Antibody swaps against a Sphingomonadales monooxygenase

Our target was the antibiotic biosynthesis monooxygenase from Sphingomonadales: MLIVAGRIETARELVDELFTELRAGIEDSLREDGCRFYSFGMEDRDLGHILTLQIWRDEAALAAHLARPELGAIVGKWQDRFVVHTRLYDAANERMVGEWRDPAHERLIRESRP

The starting antibody Fv, with VH and VL each numbered sequentially, was this: VH: QVQLQQPGAELVKPGASVKLSCKASGYNLEFLIMNWVKQRPGQGLEWIGNIVFVVRYPHYNEKFKNKATLTVDTSSSTAYMQLSSLTSDDSAVYYCANLFFDFVYWGQGTLVTVSA VL: DIVMTQAAPSVPVTPGESVSISCRSSKSVYDSKYGNLAYWFLQRPGQSPQLLIYRASDRYSGVPDRFSGSGSGTAFTLRISRVEAEDVGVYYCLQTLEYPYTFGAGTKLELK

Predicted complex (target, then binder):
Amino acid sequence: MLIVAGRIETARELVDELFTELRAGIEDSLREDGCRFYSFGMEDRDLGHILTLQIWRDEAALAAHLARPELGAIVGKWQDRFVVHTRLYDAANERMVGEWRDPAHERLIRESRP
Amino acid sequence: QVQLQQPGAELVKPGASVKLSCKASGYNLEFLIMNWVKQRPGQGLEWIGNIVFVVRYPHYNEKFKNKATLTVDTSSSTAYMQLSSLTSDDSAVYYCANLFFDFVYWGQGTLVTVSA
Amino acid sequence: DIVMTQAAPSVPVTPGESVSISCRSSKSVYDSKYGNLAYWFLQRPGQSPQLLIYRASDRYSGVPDRFSGSGSGTAFTLRISRVEAEDVGVYYCLQTLEYPYTFGAGTKLELK
């Protein structure tokens, strides 16, 4: 199991554009063989900071992801305009840390979706 | 500016191994995929394989999987290709290259000469 | 494996003429999201290959506009308008849709 976690930084005036483009690829990435989790979150818009967290089954799955044309297109457009601070971790022995489920809360969250 | 640096030449004996290097500079290692390409004298280009730097994961053309071994040293930004059990058919120029849309960079190539 | 076929091993030209170089793939190299994953390279004598065209038709920055790429799916053409002496060399097509990546055998452009 591989975990990719870190920060992507760009200029404040560019961060919304970059964030939109990164999020546009989430659904396709989640359909890739060996993708267990794939997301970007706005950390701090004023600083131009975006967080990423990704979980991959193995090196082959992540290597295939990195070779996709979509990744090349994003790197080509942004490599002179962003700085990437991500780390790769080997992980094993996944366990649920805790589970708390309330049907009312789950319904509220589901119903708030556009 | 991206640069790929290769040694100019290697002279080796049949049956030996050689380890070719390709040092990348000016490139973000997280997105670096290093390709290796063979060109025999007066002949065309053949893709040997590539290696994804961040995960150290190689892909091989089946034709070369028992000839070439691809590795990386991320601390020195260097990709390596080891060629084993050398024969005269292995005498060629070997390029390293990034081949990704308009992000295309070639090394100058290493001439490997296998002679008795 | 996808076979890239350049049927002409050489093309003689007179300076100032226009020429077309063809490449055919044994399977479509079209990706529905990213287009045709085909490239054209020029290798001049004694040099490394240099990129001319990516995605079948996109000209690389700094390449003269007399070079153009066209085609889709299984058939690709590199057109060179008003050939110059510096255009002499071997032209290769490449596909990157799937592994192994494969080059055409090359087409040598020669001045008459």
């Amino acid at each position: 199991m591989l975990i990719v976690a870190g920060r992507i930084e760009t200029a404040r005036e560019l961060v919304d554009e970059l964030f939109t483009e990164l999020r546009a690829g989430i659904e396709d990435s989640l359909r890739e063989d060996g993708c267990r989790f794939y997301s970007f979150g706005m950390e701090d818009r004023d600083l131009g900071h975006i967080l990423t967290l990704q979980i991959w089954r193995d090196e082959a799955a992540l290597a295939a992801h990195l070779a996709r044309p979509e990744l090349g297109a994003i790197v080509g457009k942004w490599q002179d305009r962003f700085v990437v601070h991500t780390r790769l971790y080997d992980a094993a022995n996944e366990r649920m840390v805790g589970e708390w489920r309330d049907p009312a809360h789950e319904r509220l969250i589901r119903e708030s979706r556009p | 500016q991206v640069q790929l640096q290769q040694p100019g030449a290697e002279l080796v004996k049949p049956g030996a191994s050689v380890k070719l290097s390709c040092k990348a500079s000016g490139y973000n290692l997280e997105f670096l995929i290093m390709n290796w390409v063979k060109q025999r004298p007066g002949q065309g280009l053949e893709w040997i394989g590539n290696i994804v730097f961040v995960v150290r994961y190689p892909h091989y053309n089946e034709k070369f999987k028992n000839k070439a071994t691809l590795t990386v040293d991320t601390s020195s930004s260097t990709a390596y290709m080891q060629l084993s059990s050398l024969t005269s058919d292995d005498s060629a120029v070997y390029y390293c290259a990034n081949l990704f849309f308009d992000f295309v960079y070639w090394g100058q190539g290493t001439l490997v000469t296998v002679s008795a | 494996d996808i076979v890239m076929t350049q049927a002409a091993p050489s093309v003689p030209v007179t300076p100032g003429e226009s020429v077309s170089i063809s490449c055919r793939s044994s399977k479509s190299v079209y990706d529905s999201k990213y287009g045709n994953l085909a490239y054209w390279f020029l290798q001049r004598p004694g040099q490394s290959p240099q990129l001319l065209i990516y995605r079948a038709s996109d000209r690389y920055s700094g390449v003269p506009d007399r070079f153009s790429g066209s085609g889709s799916g299984t058939a690709f053409t590199l057109r060179i308008s008003r050939v110059e002496a510096e255009d002499v060399g071997v032209y290769y097509c490449l596909q990157t849709l799937e592994y192994p990546y494969t080059f055409g055998a090359g087409t040598k452009l020669e001045l008459k």

All the structures and binding outcomes here came from computation, and none was measured.

The first mutant swapped E to I at position 30 of VH. The glutamate had rested against the target's V84 and hydrogen-bonded to T86, including its backbone. The predicted consequence for complex formation was a loss, so the starting design remained the incumbent. Isoleucine only grazed the target's L66, V84 and T86, and probably suffered because its side chain cannot form hydrogen bonds.

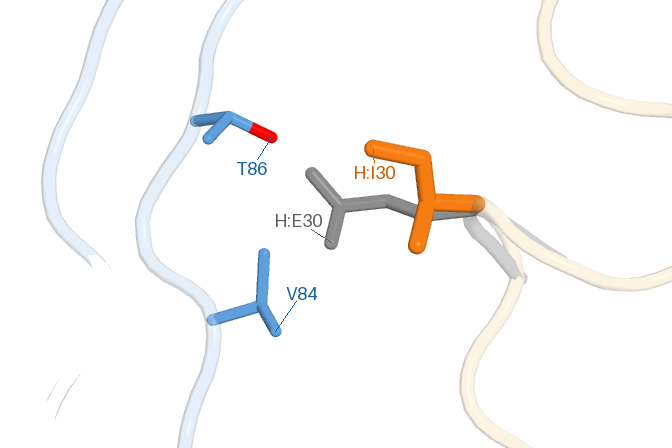
E to I at VH position 30, with the old side chain gray, the new one orange, and target V84 and T86 blue. The close-ups each come from a single predicted structure, whose polar contacts are dashed; a bond that most other predictions lack is treated as absent in the text.

Next came V to I at position 55 of VH, where valine touched the target's helical residues E59, L62 and A63. Given this swap, the model expected diminished binding, and valine stayed. Isoleucine kept L62 and A63 but traded E59 for L88, suggesting that in these surroundings an extra carbon shifted the fit.

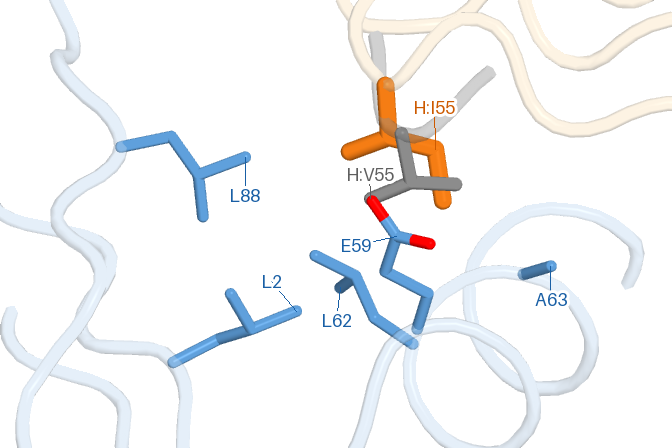
V to I at VH position 55, near target E59, L62, A63 and L88.

The third mutant combined VH swaps V to E at position 52, V to S at 55, F to V at 100 and F to G at 103. On the target, the valines had covered E59, L62, A63 and L66, and the phenylalanines A67, R68, P69, G72, V75 and Q79. Predicted affinity stood far below the incumbent's, and the set was dropped. The model could not place this antibody reliably. Removing so much nonpolar surface was a plausible cause, though no single swap could be blamed.

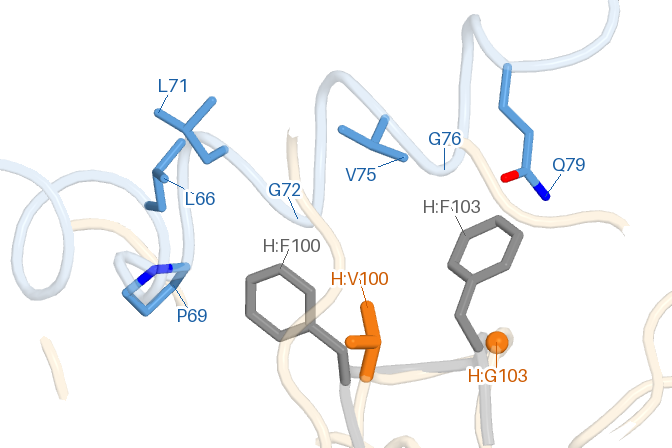
F to V at VH position 100 and F to G at 103, overlaid on the earlier pose with target P69, G72, V75 and Q79.

Another combination took E to L at position 30, Y to R at 57 and F to Y at 103 in VH, plus K to N at 33 in VL. In that order, the old residues had met the target's V84 and T86; E59, A60 and A63; V75 and Q79; and, through salt bridges, D28 and E70. Modelled binding worsened sharply, leaving the incumbent in place. No dependable arrangement emerged, so lost hydrogen bonds and salt bridges were only a possible explanation.

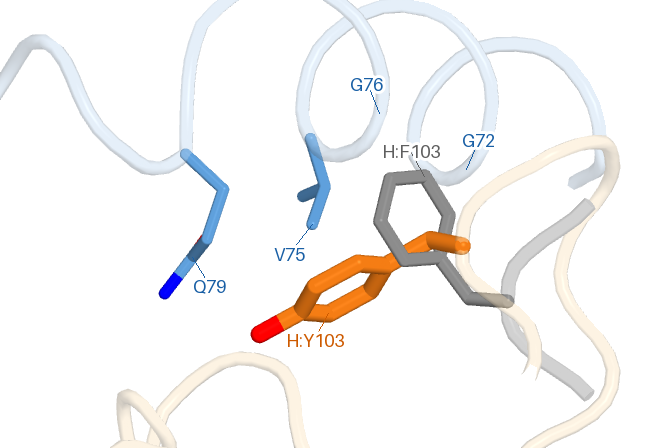
F to Y at VH position 103, beside target G72, V75, G76 and Q79.

We then had V to H at position 55 of VH, again replacing the valine against the target's E59, L62 and A63. For complex formation, the computed result was a large loss, and the swap was discarded. The antibody's placement became uncertain. Perhaps a rigid, polar ring fitted poorly where a compact aliphatic group had sat.

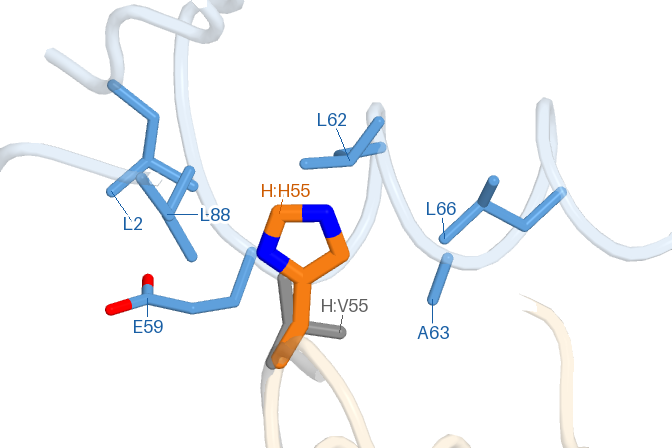
V to H at VH position 55, superimposed on the earlier pose with target E59, L62, A63 and L66.

The sixth mutant carried E to T at position 30, V to P at 52 and F to W at 100 in VH, with K to R at 33 in VL. Their respective target partners had been V84 and T86; A63 and L66; A67 through P69 and G72; and D28 and E70. With these swaps, the model expected much weaker binding, and none was kept. It found no convincing complex. Tryptophan may have crowded the target, but its effect was not isolated.

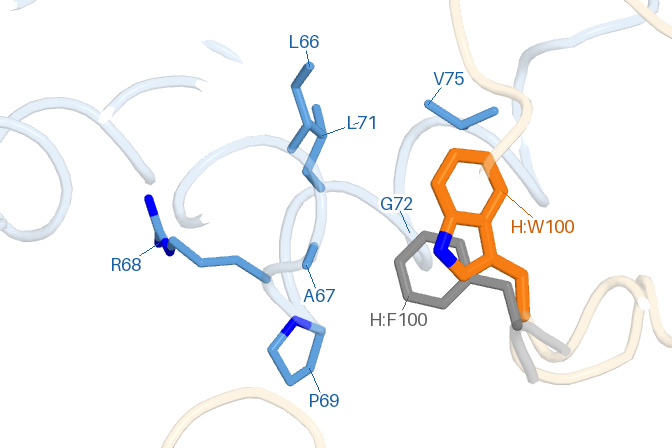
F to W at VH position 100, among target A67, R68, P69 and G72.

Then came Y to F at position 57 of VH, removing the hydroxyl from a ring that lay on the target's E59, A60 and A63. Predicted affinity was about level with the incumbent's, and tyrosine stayed. Phenylalanine made the same contacts, while VH I33 picked up the target's L66. The hydroxyl apparently contributed little.

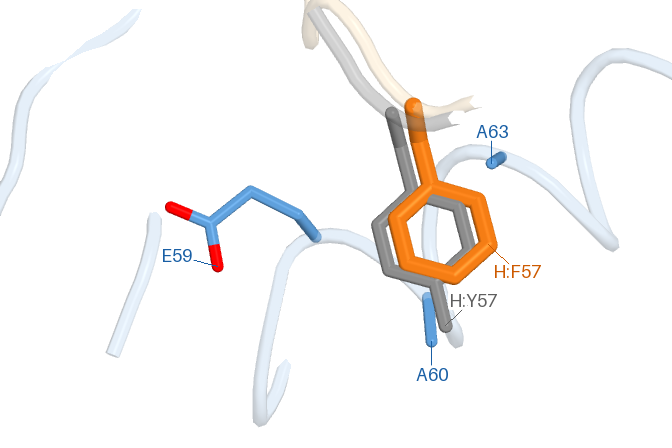
Y to F at VH position 57, against target E59, A60 and A63.

The next swap was I to D at position 33 of VH, whose isoleucine leaned on the target's A67. Computed binding worsened greatly, so isoleucine was retained. Aspartate hardly reached A67. The likely cost was a charge partly removed from water with nothing to compensate it, on top of the lost packing.

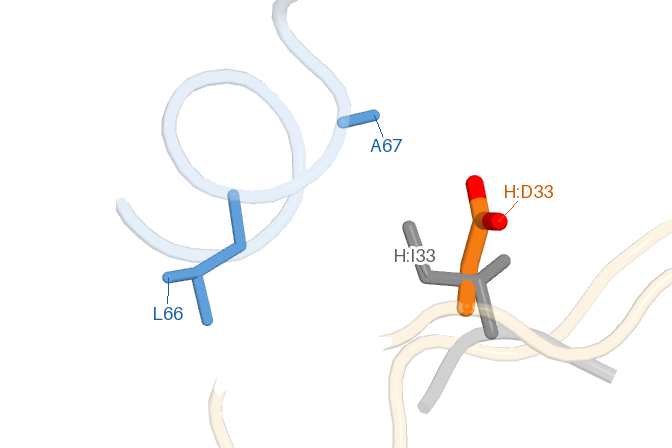
I to D at VH position 33, beside target L66 and A67.

The ninth mutant changed V to W at position 52, V to L at 54, and F to L at both 100 and 103, all in VH. The first valine had contacted the target's A63 and L66, and the second skimmed L66 and L88; the rings met the stretch from A67 to Q79. The predicted effect on complex formation was a heavy loss, and the incumbent stood. With no trustworthy placement, contacts could not tell us why.

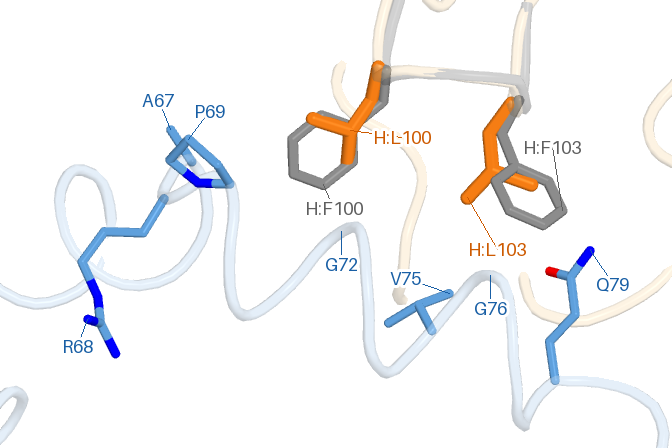
F to L at VH positions 100 and 103, laid over the earlier pose with target A67, P69, G72, V75 and Q79.

After that came D to N at position 102 of VH, where aspartate had no lasting contact with the target. Given this swap, the model expected improved binding, and the mutant became the incumbent. Asparagine settled against the target's G76 and hydrogen-bonded to its backbone, while VH F101 gained the target's G72. Glycine leaves a helix backbone accessible, and a neutral amide probably approached it more easily than a carboxylate.

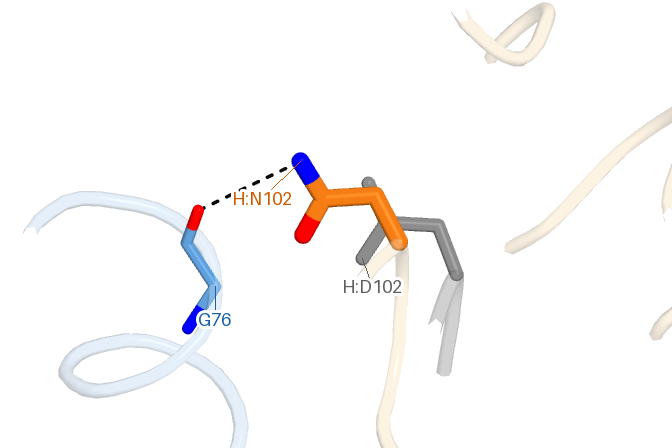
D to N at VH position 102, with target G76.

On that background we had F to H at position 100 of VH, where phenylalanine now touched the target's A67, L71 and G72. Predicted affinity rose above the incumbent's, and histidine was carried forward. It preserved those contacts and added hydrogen bonds to the target backbone at L66, A67, R68 and G72. Elsewhere, VH G26, I33 and F103 gained contacts with the target's Q79, L66 and G76, respectively. Histidine seemed to suit this site by offering both a flat ring and nitrogens able to engage backbone.

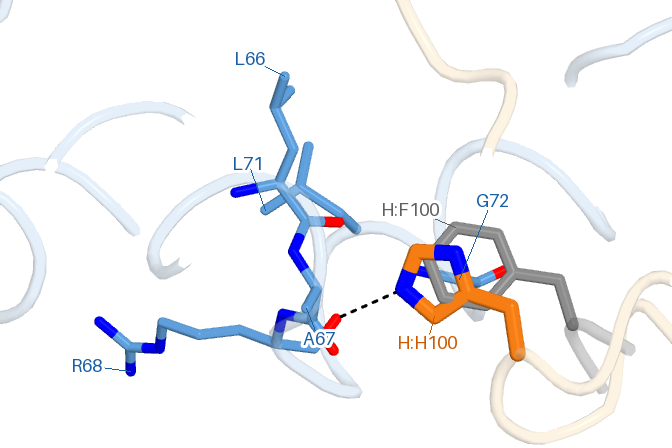
F to H at VH position 100, among target L66, A67, R68, L71 and G72.

The twelfth mutant made VH swaps I to M at position 33, Y to K at 57, F to V at 101 and N to Y at 102. Their respective target contacts had been L66 and A67; E59, A60 and A63; P69, G72 and A73; and, faintly by now, G72, A73 and G76. Modelled binding fell steeply, and the set was rejected. Lysine kept its predecessor's partners and tyrosine lay on G72 and A73, but methionine lost L66 and valine held only P69. VH H100 also lost the target's L71 and its bond to G72, suggesting that the disturbance spread beyond the swapped positions.

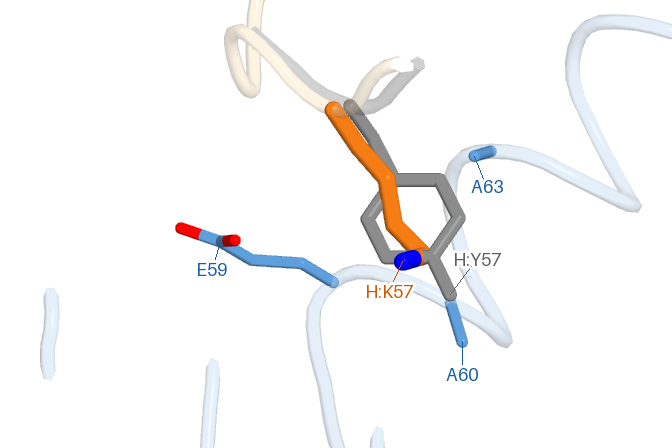
Y to K at VH position 57, near target E59, A60 and A63.

Next were N to S at position 28, F to I at 31, Y to A at 57 and F to M at 103, all in VH. The asparagine had touched the target's F82 and bonded to the V84 backbone. The rings had covered, in order, L71, V75, F82 and V84; E59, A60 and A63; and V75, G76 and Q79. The computed consequence was a large loss in complex formation, so the incumbent remained. Serine merely brushed V84 and alanine A63, while isoleucine and methionine held only V75. New contacts elsewhere, including VH Y105 with the target's Q79, apparently could not offset the thinner packing.

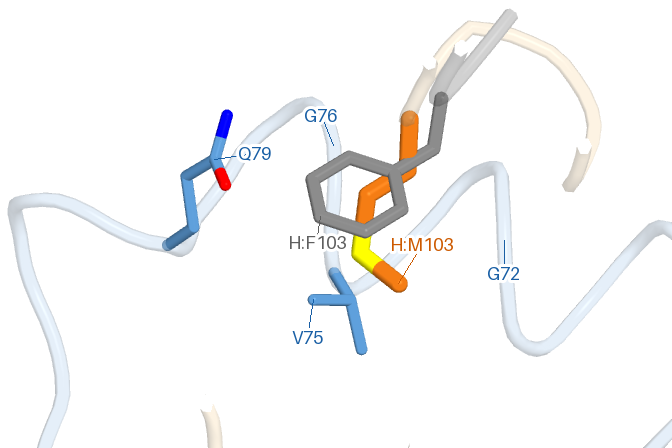
F to M at VH position 103, alongside target G72, V75, G76 and Q79.

The fourteenth mutant brought VH swaps E to Q at position 30, V to P at 52, V to I at 55 and F to M at 101. The glutamate by then touched only the target's V84, the valines covered E59, L62, A63 and L66, and the phenylalanine met P69, G72 and A73. For this combination the model expected stronger binding, and it became the incumbent.

Glutamine hydrogen-bonded to the target's T86 and the backbone of V84, and methionine preserved the ring's contacts. Proline kept only A63, while isoleucine held E59, L62 and A63 and added L66. Nearby contacts shifted too, with VH Y27 reaching the target's V83. Remember that this isoleucine alone had lowered predicted affinity. Proline may have made room for it, or other gains may have outweighed its cost; no swap could be credited separately.

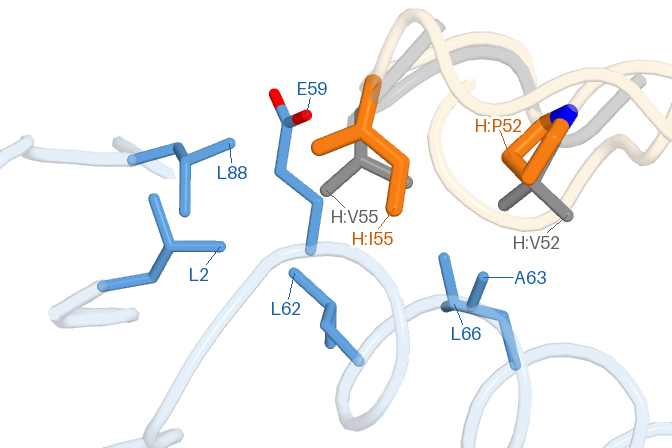
V to I at VH position 55 and V to P at 52, with target E59, L62, A63 and L66.

Then came Q to E at position 30, H to N at 100 and F to W at 103 in VH, with Y to W at 34 in VL. Glutamine had bonded to the target's V84 and T86, and histidine to A67, R68 and G72; phenylalanine had touched V75 and Q79, and tyrosine P69 and E70. Predicted affinity came out below the incumbent's, and these swaps were left behind. Both tryptophans found new contacts, but glutamate merely rested on V84 and asparagine bonded only to the R68 backbone. The lost hydrogen bonds plausibly outweighed the new packing.

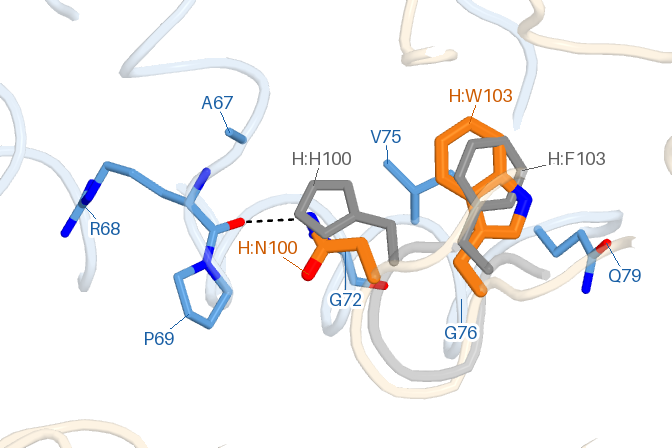
H to N at VH position 100 and F to W at 103, near target A67, R68, G72, V75 and G76.

The sixteenth mutant swapped Y to T at position 99 of VL, where tyrosine just skimmed the target's A67. Modelled binding held about steady, and the incumbent was kept. Threonine made no persistent target contact, so this position probably mattered little.

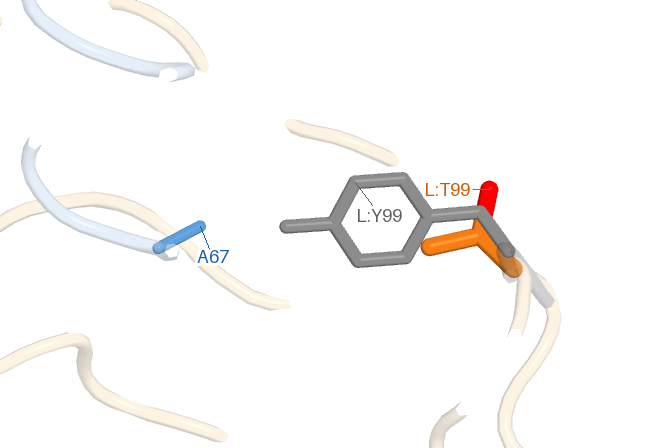
Y to T at VL position 99, with target A67.

The best design overall was therefore the fourteenth mutant, predicted to bind far better than the start. It carried Q30, P52, I55, H100, M101 and N102 in VH, with VL unchanged: VH: QVQLQQPGAELVKPGASVKLSCKASGYNLQFLIMNWVKQRPGQGLEWIGNIPFVIRYPHYNEKFKNKATLTVDTSSSTAYMQLSSLTSDDSAVYYCANLHMNFVYWGQGTLVTVSA VL: DIVMTQAAPSVPVTPGESVSISCRSSKSVYDSKYGNLAYWFLQRPGQSPQLLIYRASDRYSGVPDRFSGSGSGTAFTLRISRVEAEDVGVYYCLQTLEYPYTFGAGTKLELK

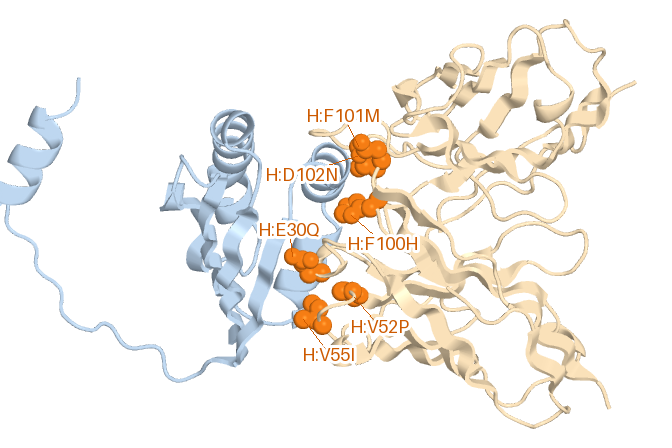
The whole final complex, with the target pale blue, the antibody pale orange, and side chains that differ from the start as orange spheres.

So what did this target want? The predictions favored neutral hydrogen-bonding groups aimed at its backbone, surrounded by nonpolar packing. The clearest evidence was for VH H100 beside the target's A67 to G72 and VH N102 beside its G76, each tested alone. Amides at VH 28 and 30 engaged the target around V84, though their support came from combined swaps.

Around these, the predictions favored aliphatic I33 in VH, P52 together with I55, methionine or phenylalanine at 101, and, less certainly, aromatic rings at 31, 57 and 103. In VL, K33 paired with the target's D28, while Y34 and L37 covered its P69. The predictions argued against aspartate at VH 33 or 102, isoleucine at VH 30, histidine at VH 55, and trimming several interface rings at once.